# Reviewing minibinder mutations against a surface-adhesin protein E-like domain

The binder covers a surface made of a strand edge, the loop and helix start that follow it, and a neighboring patch of short strands and turns, where polar side chains mix with aromatic and aliphatic ones. The target is a surface-adhesin protein E-like domain-containing protein from Cyanophyceae, possibly just one domain of it, and the minibinder has 67 residues. All structures and outcomes here express how a predictive model sees the interface, and none comes from an experiment.

Target sequence: MKKFLQLLTISCLLSVAPAARAVEWVQVVVNQVGDKFFVDRDTLDPKGNGDIVWFWEHREFLQPNNAFLEEDIGQPLYAVTVYRSVDCTNYSERQRQIIAYDREKRVIRRFNYGDTGRLYRPMNGSSSAQVLEYVCKQVSQ

Starting binder: MARKIKMTKKQIDEALGPPAGAPKPNPKNPPLSDNEPLFLDLDDATPENVEKIKAFAKKHGLKIEEA

Computed backbone of the complex, before any changes:
């Protein structure tokens, strides 16, 4: 009877959601002031034959680093999660979203810049350059 | 404390040289123009590169942003 098939469909929608996975942060580097840099390797999003990669970066600051943000958030900034795109042909990267965290890892604020985000070029030997090199190598063939 | 500076691609290449180990150019992704404004994060730089950027900024009248 087709009513049982409809019931099974509803149950599948309610009970067979894809398993949520914790973000698998890969620590790429620690900078000279002790900040840790992580990449979400499992969700790297290559475009343009891998020349442009969209990815999530997480930074944990050893000391508060409010200078990371242009905006005043009214409290110390202890960590960020940043959505970036990197162009692996010229080593430029754009900050597209920033999630700001307090000491207890609670979200303070979310900033969504999209295509108007700042464009950066990591300097040779910097921790940002090491993150970029890691990301670009993960998707290269 | 000074943390960021905005420079054109041409200025960055003059101050620091081009990036080492860049992949081959792809014609589907045109290169950045020499006048493309880019940000450099000084917190993340080696001390040598910080000094090069500060010297270049002083010579050319560039303002280093403090957040």
């Amino acid at each position: 009877m087709k009513k049982f098939l409809q019931l099974l469909t509803i149950s599948c929608l309610l009970s067979v959601a894809p398993a949520a996975r914790a973000v698998e942060w890969v620590q790429v580097v620690v900078n000279q002031v002790g900040d840790k840099f992580f990449v979400d390797r499992d969700t790297l999003d290559p475009k343009g034959n891998g020349d442009i990669v969209w990815f999530w970066e997480h930074r944990e600051f050893l000391q508060p680093n409010n200078a990371f943000l242009e905006e005043d958030i009214g409290q110390p900034l202890y960590a960020v999660t940043v959505y970036r795109s990197v162009d692996c042909t010229n080593y430029s990267e754009r900050q597209r979203q920033i999630i700001a965290y307090d000491r207890e890892k609670r979200v303070i604020r979310r900033f969504n810049y999209g295509d108007t985000g700042r464009l950066y070029r990591p300097m040779n030997g910097s921790s940002s350059a090491q993150v970029l090199e890691y990301v670009c190598k993960q998707v290269s063939q | 404390m000074a943390r960021k500076i905005k420079m054109t691609k041409k200025q960055i290449d003059e101050a620091l040289g081009p990036p080492a180990g860049a992949p081959k150019p792809n014609p589907k992704n045109p290169p950045l123009s020499d006048n493309e404004p880019l940000f450099l994060d000084l917190d993340d730089a080696t001390p040598e590169n910080v000094e090069k950027i500060k010297a270049f900024a002083k010579k050319h009248g560039l303002k280093i942003e403090e957040a």

The binder's second strand pairs through Phe39 with the backbone of target Leu119 and Arg121. Its first helix lies against target Arg121 and Met123, and a long, proline-rich loop crosses target Tyr91 toward Asp51 and Ile52. This design is the first reference, and a candidate replaces the reference only by improving on it.

## P18N

P18N causes a large predicted loss. Binder Pro18, early in the long loop, only grazes target Arg121 and Asn124, and the asparagine version cannot be placed reliably. With so little direct contact at stake, the proline's likely job is to restrain the loop backbone.

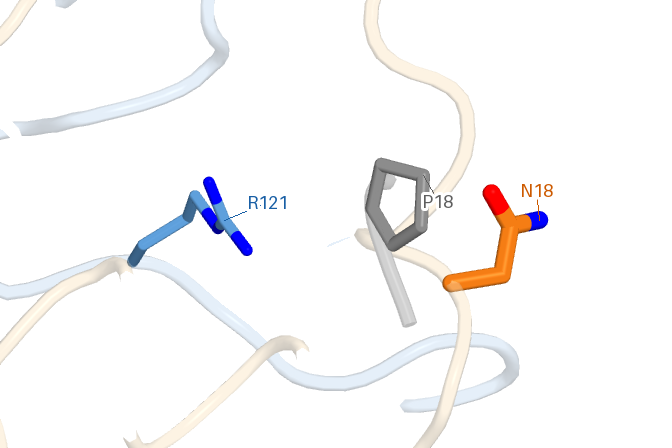
P18N near target Arg121, with the old side chain in gray, the new one in orange and target residues in blue. Here and below, any dashes link polar atoms that lie close in one sampled model; the text goes by what most predictions agree on, which may be fewer bonds.

## L32A + A67S

Predicted affinity falls steeply with L32A + A67S. In the reference, binder loop residue Leu32 rests on target Asn90, and the binder's terminal Ala67 meets the target's own Ala67. One mutation trims a nonpolar side chain and the other adds a hydroxyl. No dependable binding arrangement emerges, and their effects cannot be separated.

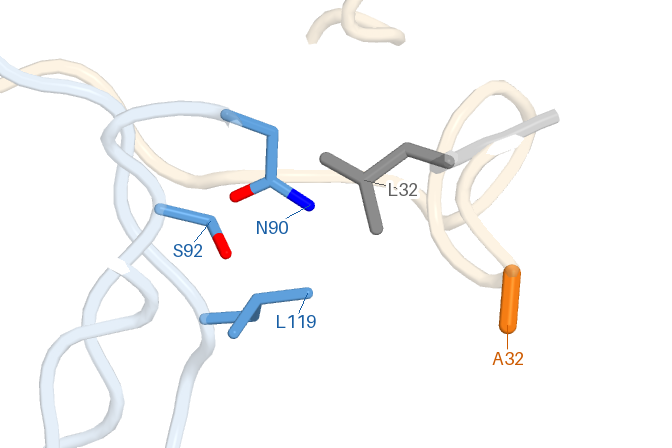
L32A overlaid on the reference pose, with target Asn90, Ser92 and Leu119.

## L16K + L38V

L16K + L38V is far inferior by the score. Binder Leu16, in the first helix, covers target Met123, while Leu38, in the second strand, lies against target Leu119 and Arg121. Charging one nonpolar contact and shortening the other could each be costly, though the new placement is too uncertain to tell.

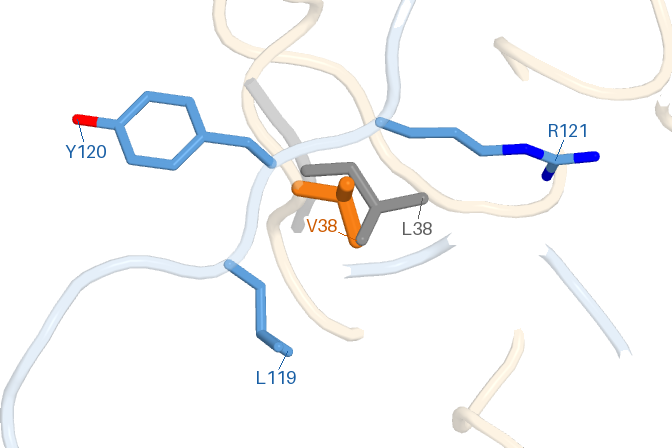
L38V beside target Leu119, Tyr120 and Arg121.

## P18N + K28I

Together, P18N + K28I are predicted to destabilize the complex severely. Binder loop residue Lys28 only brushes target Asn49, and the candidate has no reliable docking position. P18N does comparable damage alone, so this says little about isoleucine at position 28.

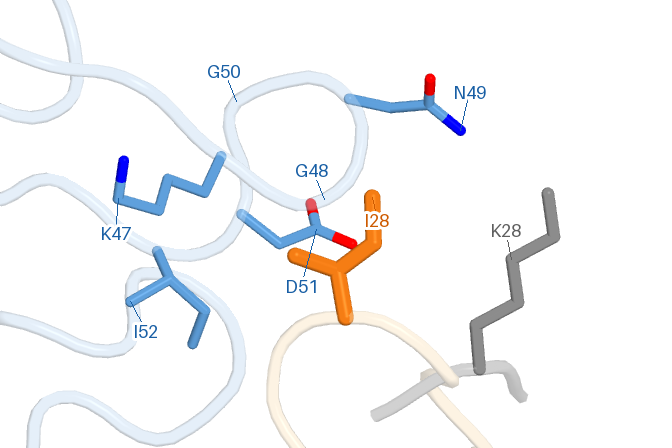
K28I overlaid on the reference pose, with target Lys47 through Ile52.

## A22D + L32K

A22D + L32K brings a heavy predicted loss. Both mutations add charge to the binder's long loop, where Ala22 skims target Tyr91 and Leu32 leans on target Asn90. These neutral neighbors offer no countercharge, which may matter, but the model settles on no clear complex.

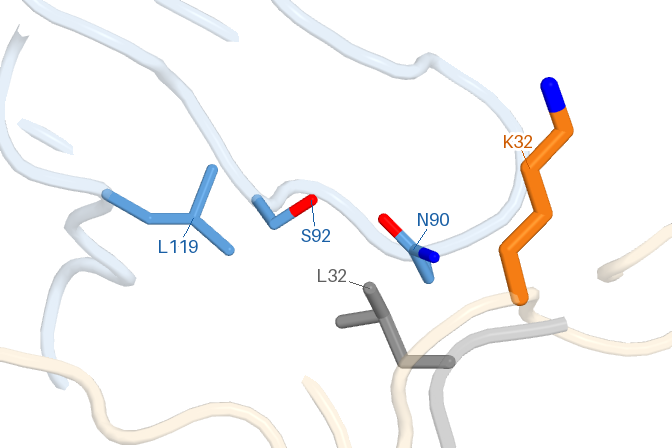
L32K with target Asn90, Ser92 and Leu119.

## R3K + D43L

With R3K + D43L, predicted affinity falls, a plain but less drastic loss. Binder Arg3 has no lasting target contact, and Asp43, just past the second strand, scarcely reaches target Gln32. The candidate's placement is uncertain, and those sparse contacts do not explain the result.

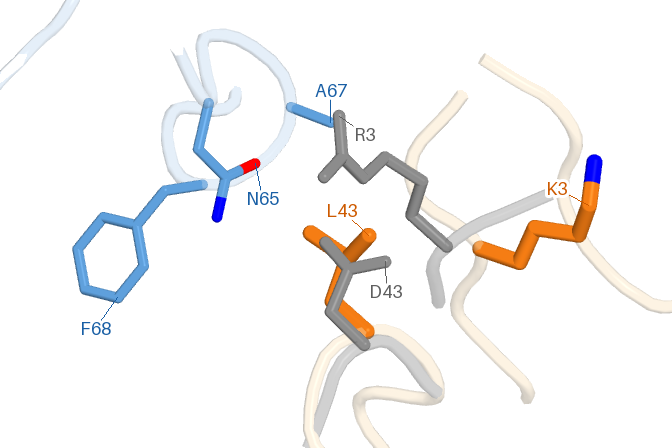
The R3K + D43L candidate near target Asn65, Ala67 and Phe68.

## N29H

N29H produces a large predicted gain and becomes the reference. Binder Asn29, in the long loop, hydrogen-bonds to target Asp51 and touches Ile52. Histidine gives up the bond and keeps the Ile52 contact, while binder Lys4 newly rests against target Tyr120. The flat ring may suit the isoleucine surface better, although the contacts hardly account for so large a change.

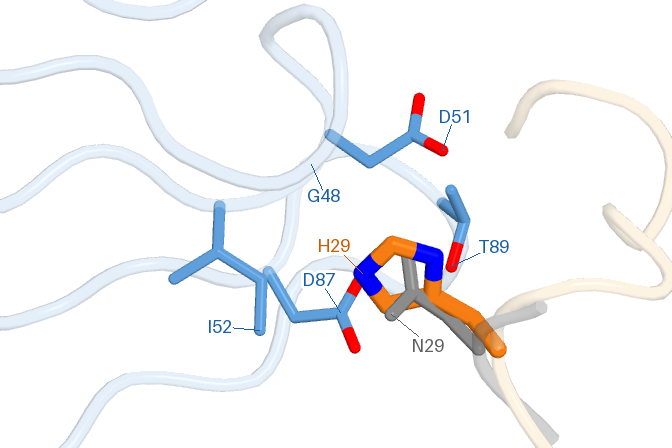
N29H among target Gly48, Asp51, Ile52, Asp87 and Thr89.

## L32R + E36Y

By the score, L32R + E36Y is markedly inferior to the new reference. It replaces binder Leu32, against target Asn90, and loop residue Glu36, against target Leu119, with bulkier side chains, and yields no trustworthy placement. Alanine, lysine and arginine at position 32 all accompany large losses, suggesting that leucine fits well, but each comes with a second mutation.

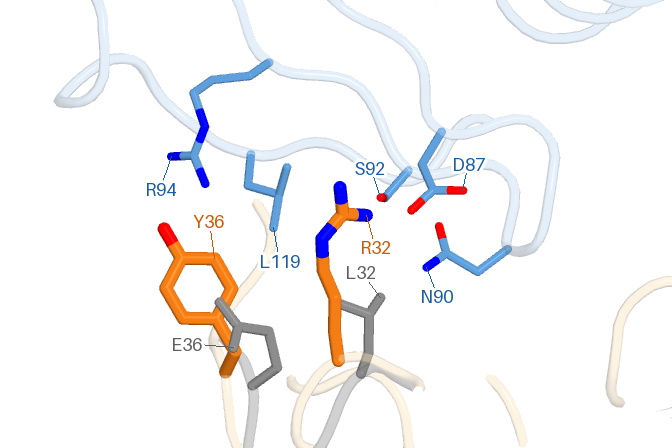
L32R + E36Y overlaid on the reference pose, with target Asp87, Asn90, Ser92, Arg94 and Leu119.

## I12Q

Predicted affinity drops sharply with I12Q. Binder Ile12, in the first helix, presses against target Arg121. Glutamine keeps contact and adds hydrogen bonds to the arginine, including its backbone. However, binder Gly17 and Phe39 lose their backbone bonds to Arg121, Leu40 loses its packing there, and Lys9 brings a like charge close. The new polar bonds appear to disturb a better arrangement around the arginine.

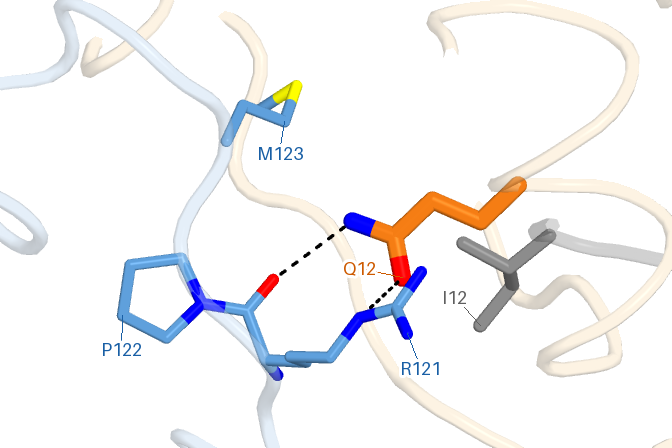
I12Q beside target Arg121, Pro122 and Met123.

## K28Y + A45F

K28Y + A45F amounts to a large predicted loss. Binder position 28 has no persistent target contact before or after. Loop residue Ala45 sits on target Met123, whereas phenylalanine lies against target Arg94 and Asp115, with the binder in a different pose. The ring may be too big for the original site, though this pair does not isolate it.

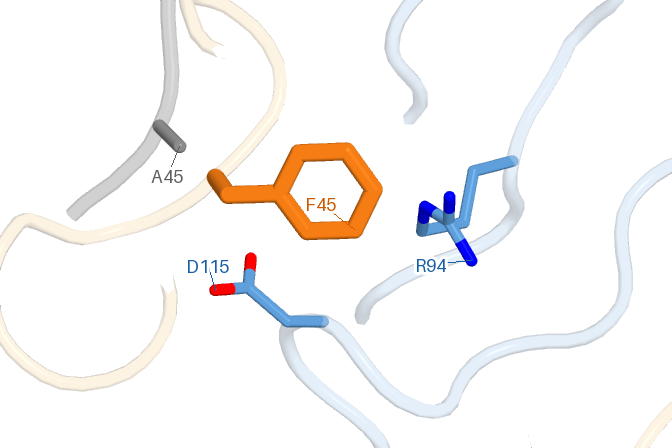
A45F with target Arg94 and Asp115, the old binder overlaid on the new pose.

## A45L

A45L alone is predicted to destabilize the complex greatly. Leucine replaces the binder methyl group that touches target Met123, and the binder can no longer be positioned with confidence. Along with the phenylalanine result, this suggests there is room here for only a small side chain.

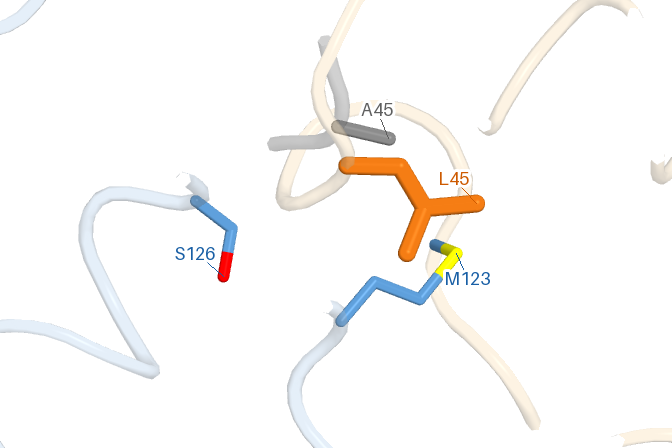
A45L overlaid on the reference pose, with target Met123 and Ser126.

## H29Y

H29Y leads to a steep fall in predicted affinity. Binder His29 lies on target Ile52, while tyrosine leaves the docking unresolved. An aromatic ring is evidently not enough. Tyrosine's longer, rigid ring may fit poorly, and unlike histidine it cannot take a positive charge near target Asp51 and Asp87.

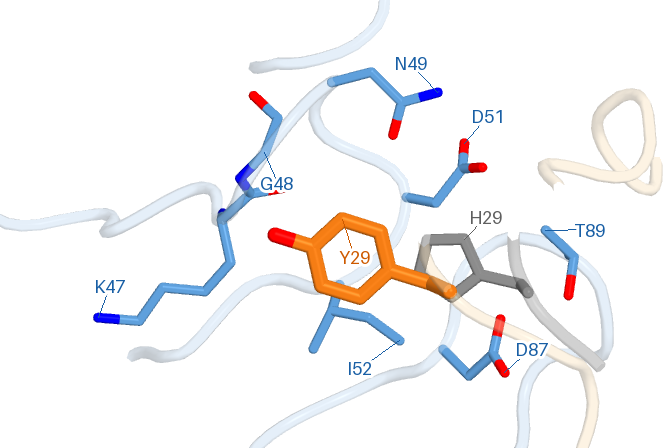
H29Y with target Lys47, Gly48, Asn49, Asp51, Ile52, Asp87 and Thr89.

## A20G + L40N

The A20G + L40N candidate is much inferior by the score. The backbone of binder Ala20 hydrogen-bonds to target Asn124, and strand residue Leu40 spans target Arg121 and Met123. Glycine could loosen the loop, and asparagine makes a nonpolar contact polar. Either might explain why no convincing complex forms.

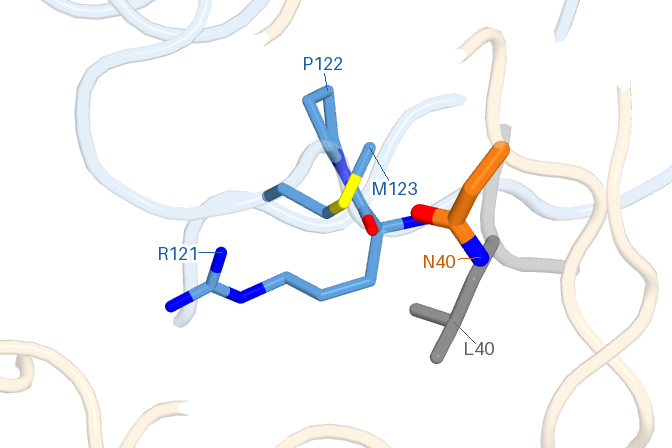
L40N beside target Arg121, Pro122 and Met123.

## A22Y + H29R

A22Y + H29R gives a clear predicted gain, and both mutations pass into the reference. Binder Ala22 has no regular target contact, but tyrosine reaches target Asn90 and Tyr91. Binder Arg29 retains the contact with target Ile52, lies against Asp51, forms a salt bridge with Asp87 and hydrogen-bonds to Thr89. Binder Lys24 also gains hydrogen bonds to the backbone of target Asn49 and Cys88.

A flexible cation plausibly suits this acidic patch, and a ring can cover the neighboring aromatic surface. Neither mutation is tested alone, so the gain belongs to the pair.

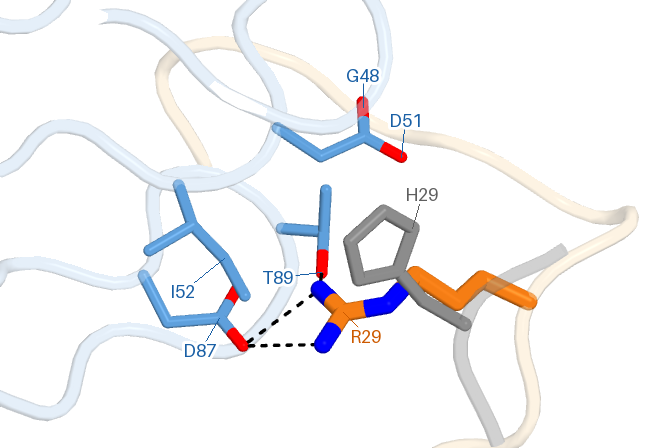
H29R among target Gly48, Asp51, Ile52, Asp87 and Thr89.

## L38W

A large predicted loss follows L38W. Binder Leu38 nestles against target Leu119 and Arg121, right beside the strand pairing, and tryptophan leaves the binder without a secure placement. Its ring probably crowds the site. The earlier valine candidate, though not a single mutation, is also consistent with a need for leucine's size and shape.

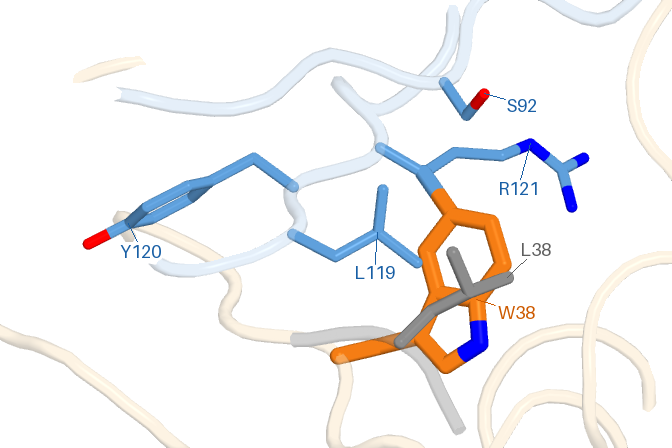
L38W with target Ser92, Leu119, Tyr120 and Arg121.

## I12Q + L42A

I12Q + L42A is predicted to destabilize the complex substantially. Binder position 12 trades packing on target Arg121 for a hydrogen bond, and shortening binder Leu42 removes a faint contact with target Met123. Despite a few new contacts elsewhere, binder Arg29 and Asp44 lose bonds to target Thr89 and Ser128, respectively. As with I12Q alone, binder Leu40 comes off Arg121, which again suggests that the arginine needs nonpolar neighbors.

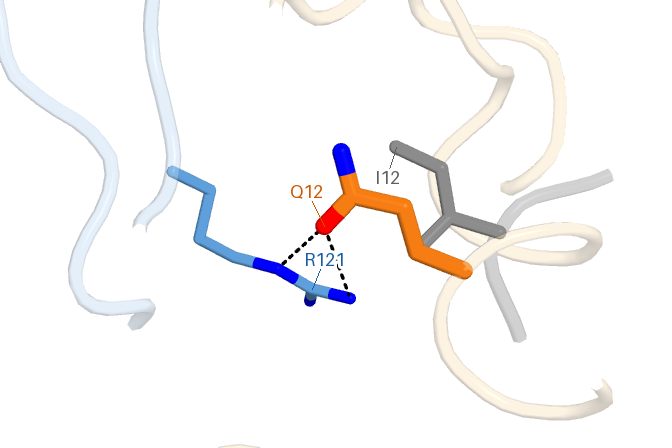
I12Q beside target Arg121.

## Y22H + N26K

Under Y22H + N26K, predicted affinity falls a long way. Binder Tyr22 covers target Asn90 and Tyr91, whereas histidine only grazes Tyr91 and Glu133. Binder Asn26 hydrogen-bonds to target Asp51 and touches Thr89, but lysine finds no lasting partner despite its complementary charge. Two loop anchors weaken at once, so their shares of the loss are unknown.

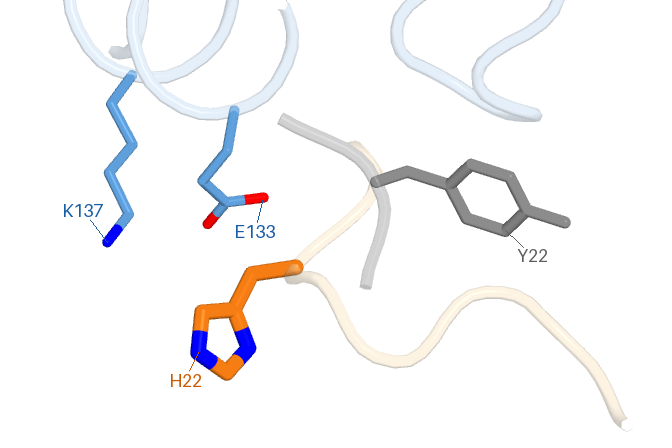
Y22H with target Glu133 and Lys137, the old binder overlaid on the new pose.

## P18W

P18W is inferior by the score, and by a wide margin. Binder Pro18 lightly touches target Asn124, and tryptophan makes no consistent target contact. Binder Tyr22 now meets Asn124, but Ala20 loses its backbone bond there, and Ile12 and Pro19 come off target Arg121. As with asparagine, removing the proline seems to cost the loop its shape.

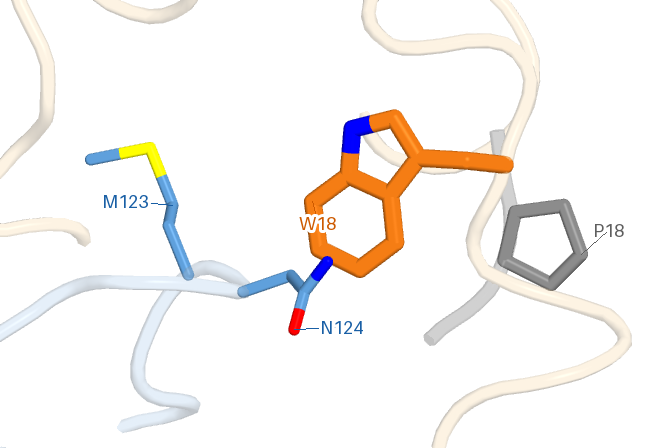
P18W with target Met123 and Asn124, the old binder overlaid on the new pose.

## What this target wants from a binder

The best design is the A22Y + H29R candidate, which differs from the start by A22Y + N29R. It is far superior to the start by the score, and its interface is modelled with confidence.

Final binder: MARKIKMTKKQIDEALGPPAGYPKPNPKRPPLSDNEPLFLDLDDATPENVEKIKAFAKKHGLKIEEA

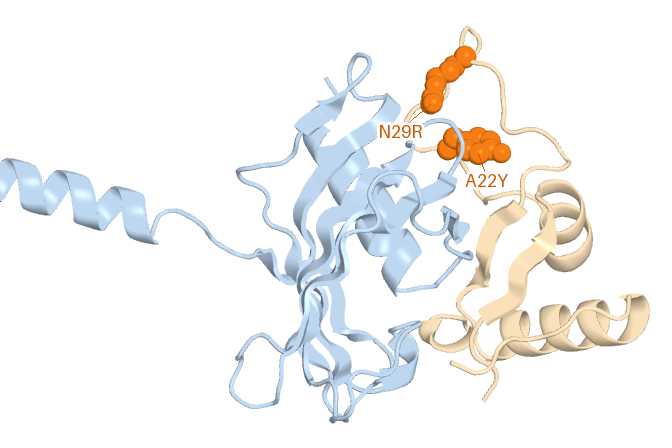
The final complex, with the target in pale blue, the binder in pale orange and the side chains changed from the start as orange spheres.

The predictions favor keeping the strand pairing between binder Phe39 and target Leu119 and Arg121, with moderately sized aliphatic side chains around it. Binder Ile12, Leu16, Leu38 and Leu40 supply this cover for target Arg121 and Met123, and binder Asp13 adds a salt bridge to the arginine. Position 45 does best small, while binder Asp44 bonds to the backbone of target Ser127 and Ser128.

In the binder's long loop, the predictions favor proline at 18 and tyrosine at 22 together with arginine at 29. The tyrosine covers target Asn90 and Tyr91, and the arginine engages the patch of Asp51, Ile52, Asp87 and Thr89, where histidine also improves on asparagine. Binder Asn26 and Leu32 look worth keeping, though the evidence comes only from paired mutations.

The changes to avoid, by these predictions, are replacing binder Pro18, placing glutamine at 12 or tyrosine at 29, and adding bulk at 38 or 45. Extra hydrogen bonds are not expected to help when they disrupt the packing around target Arg121.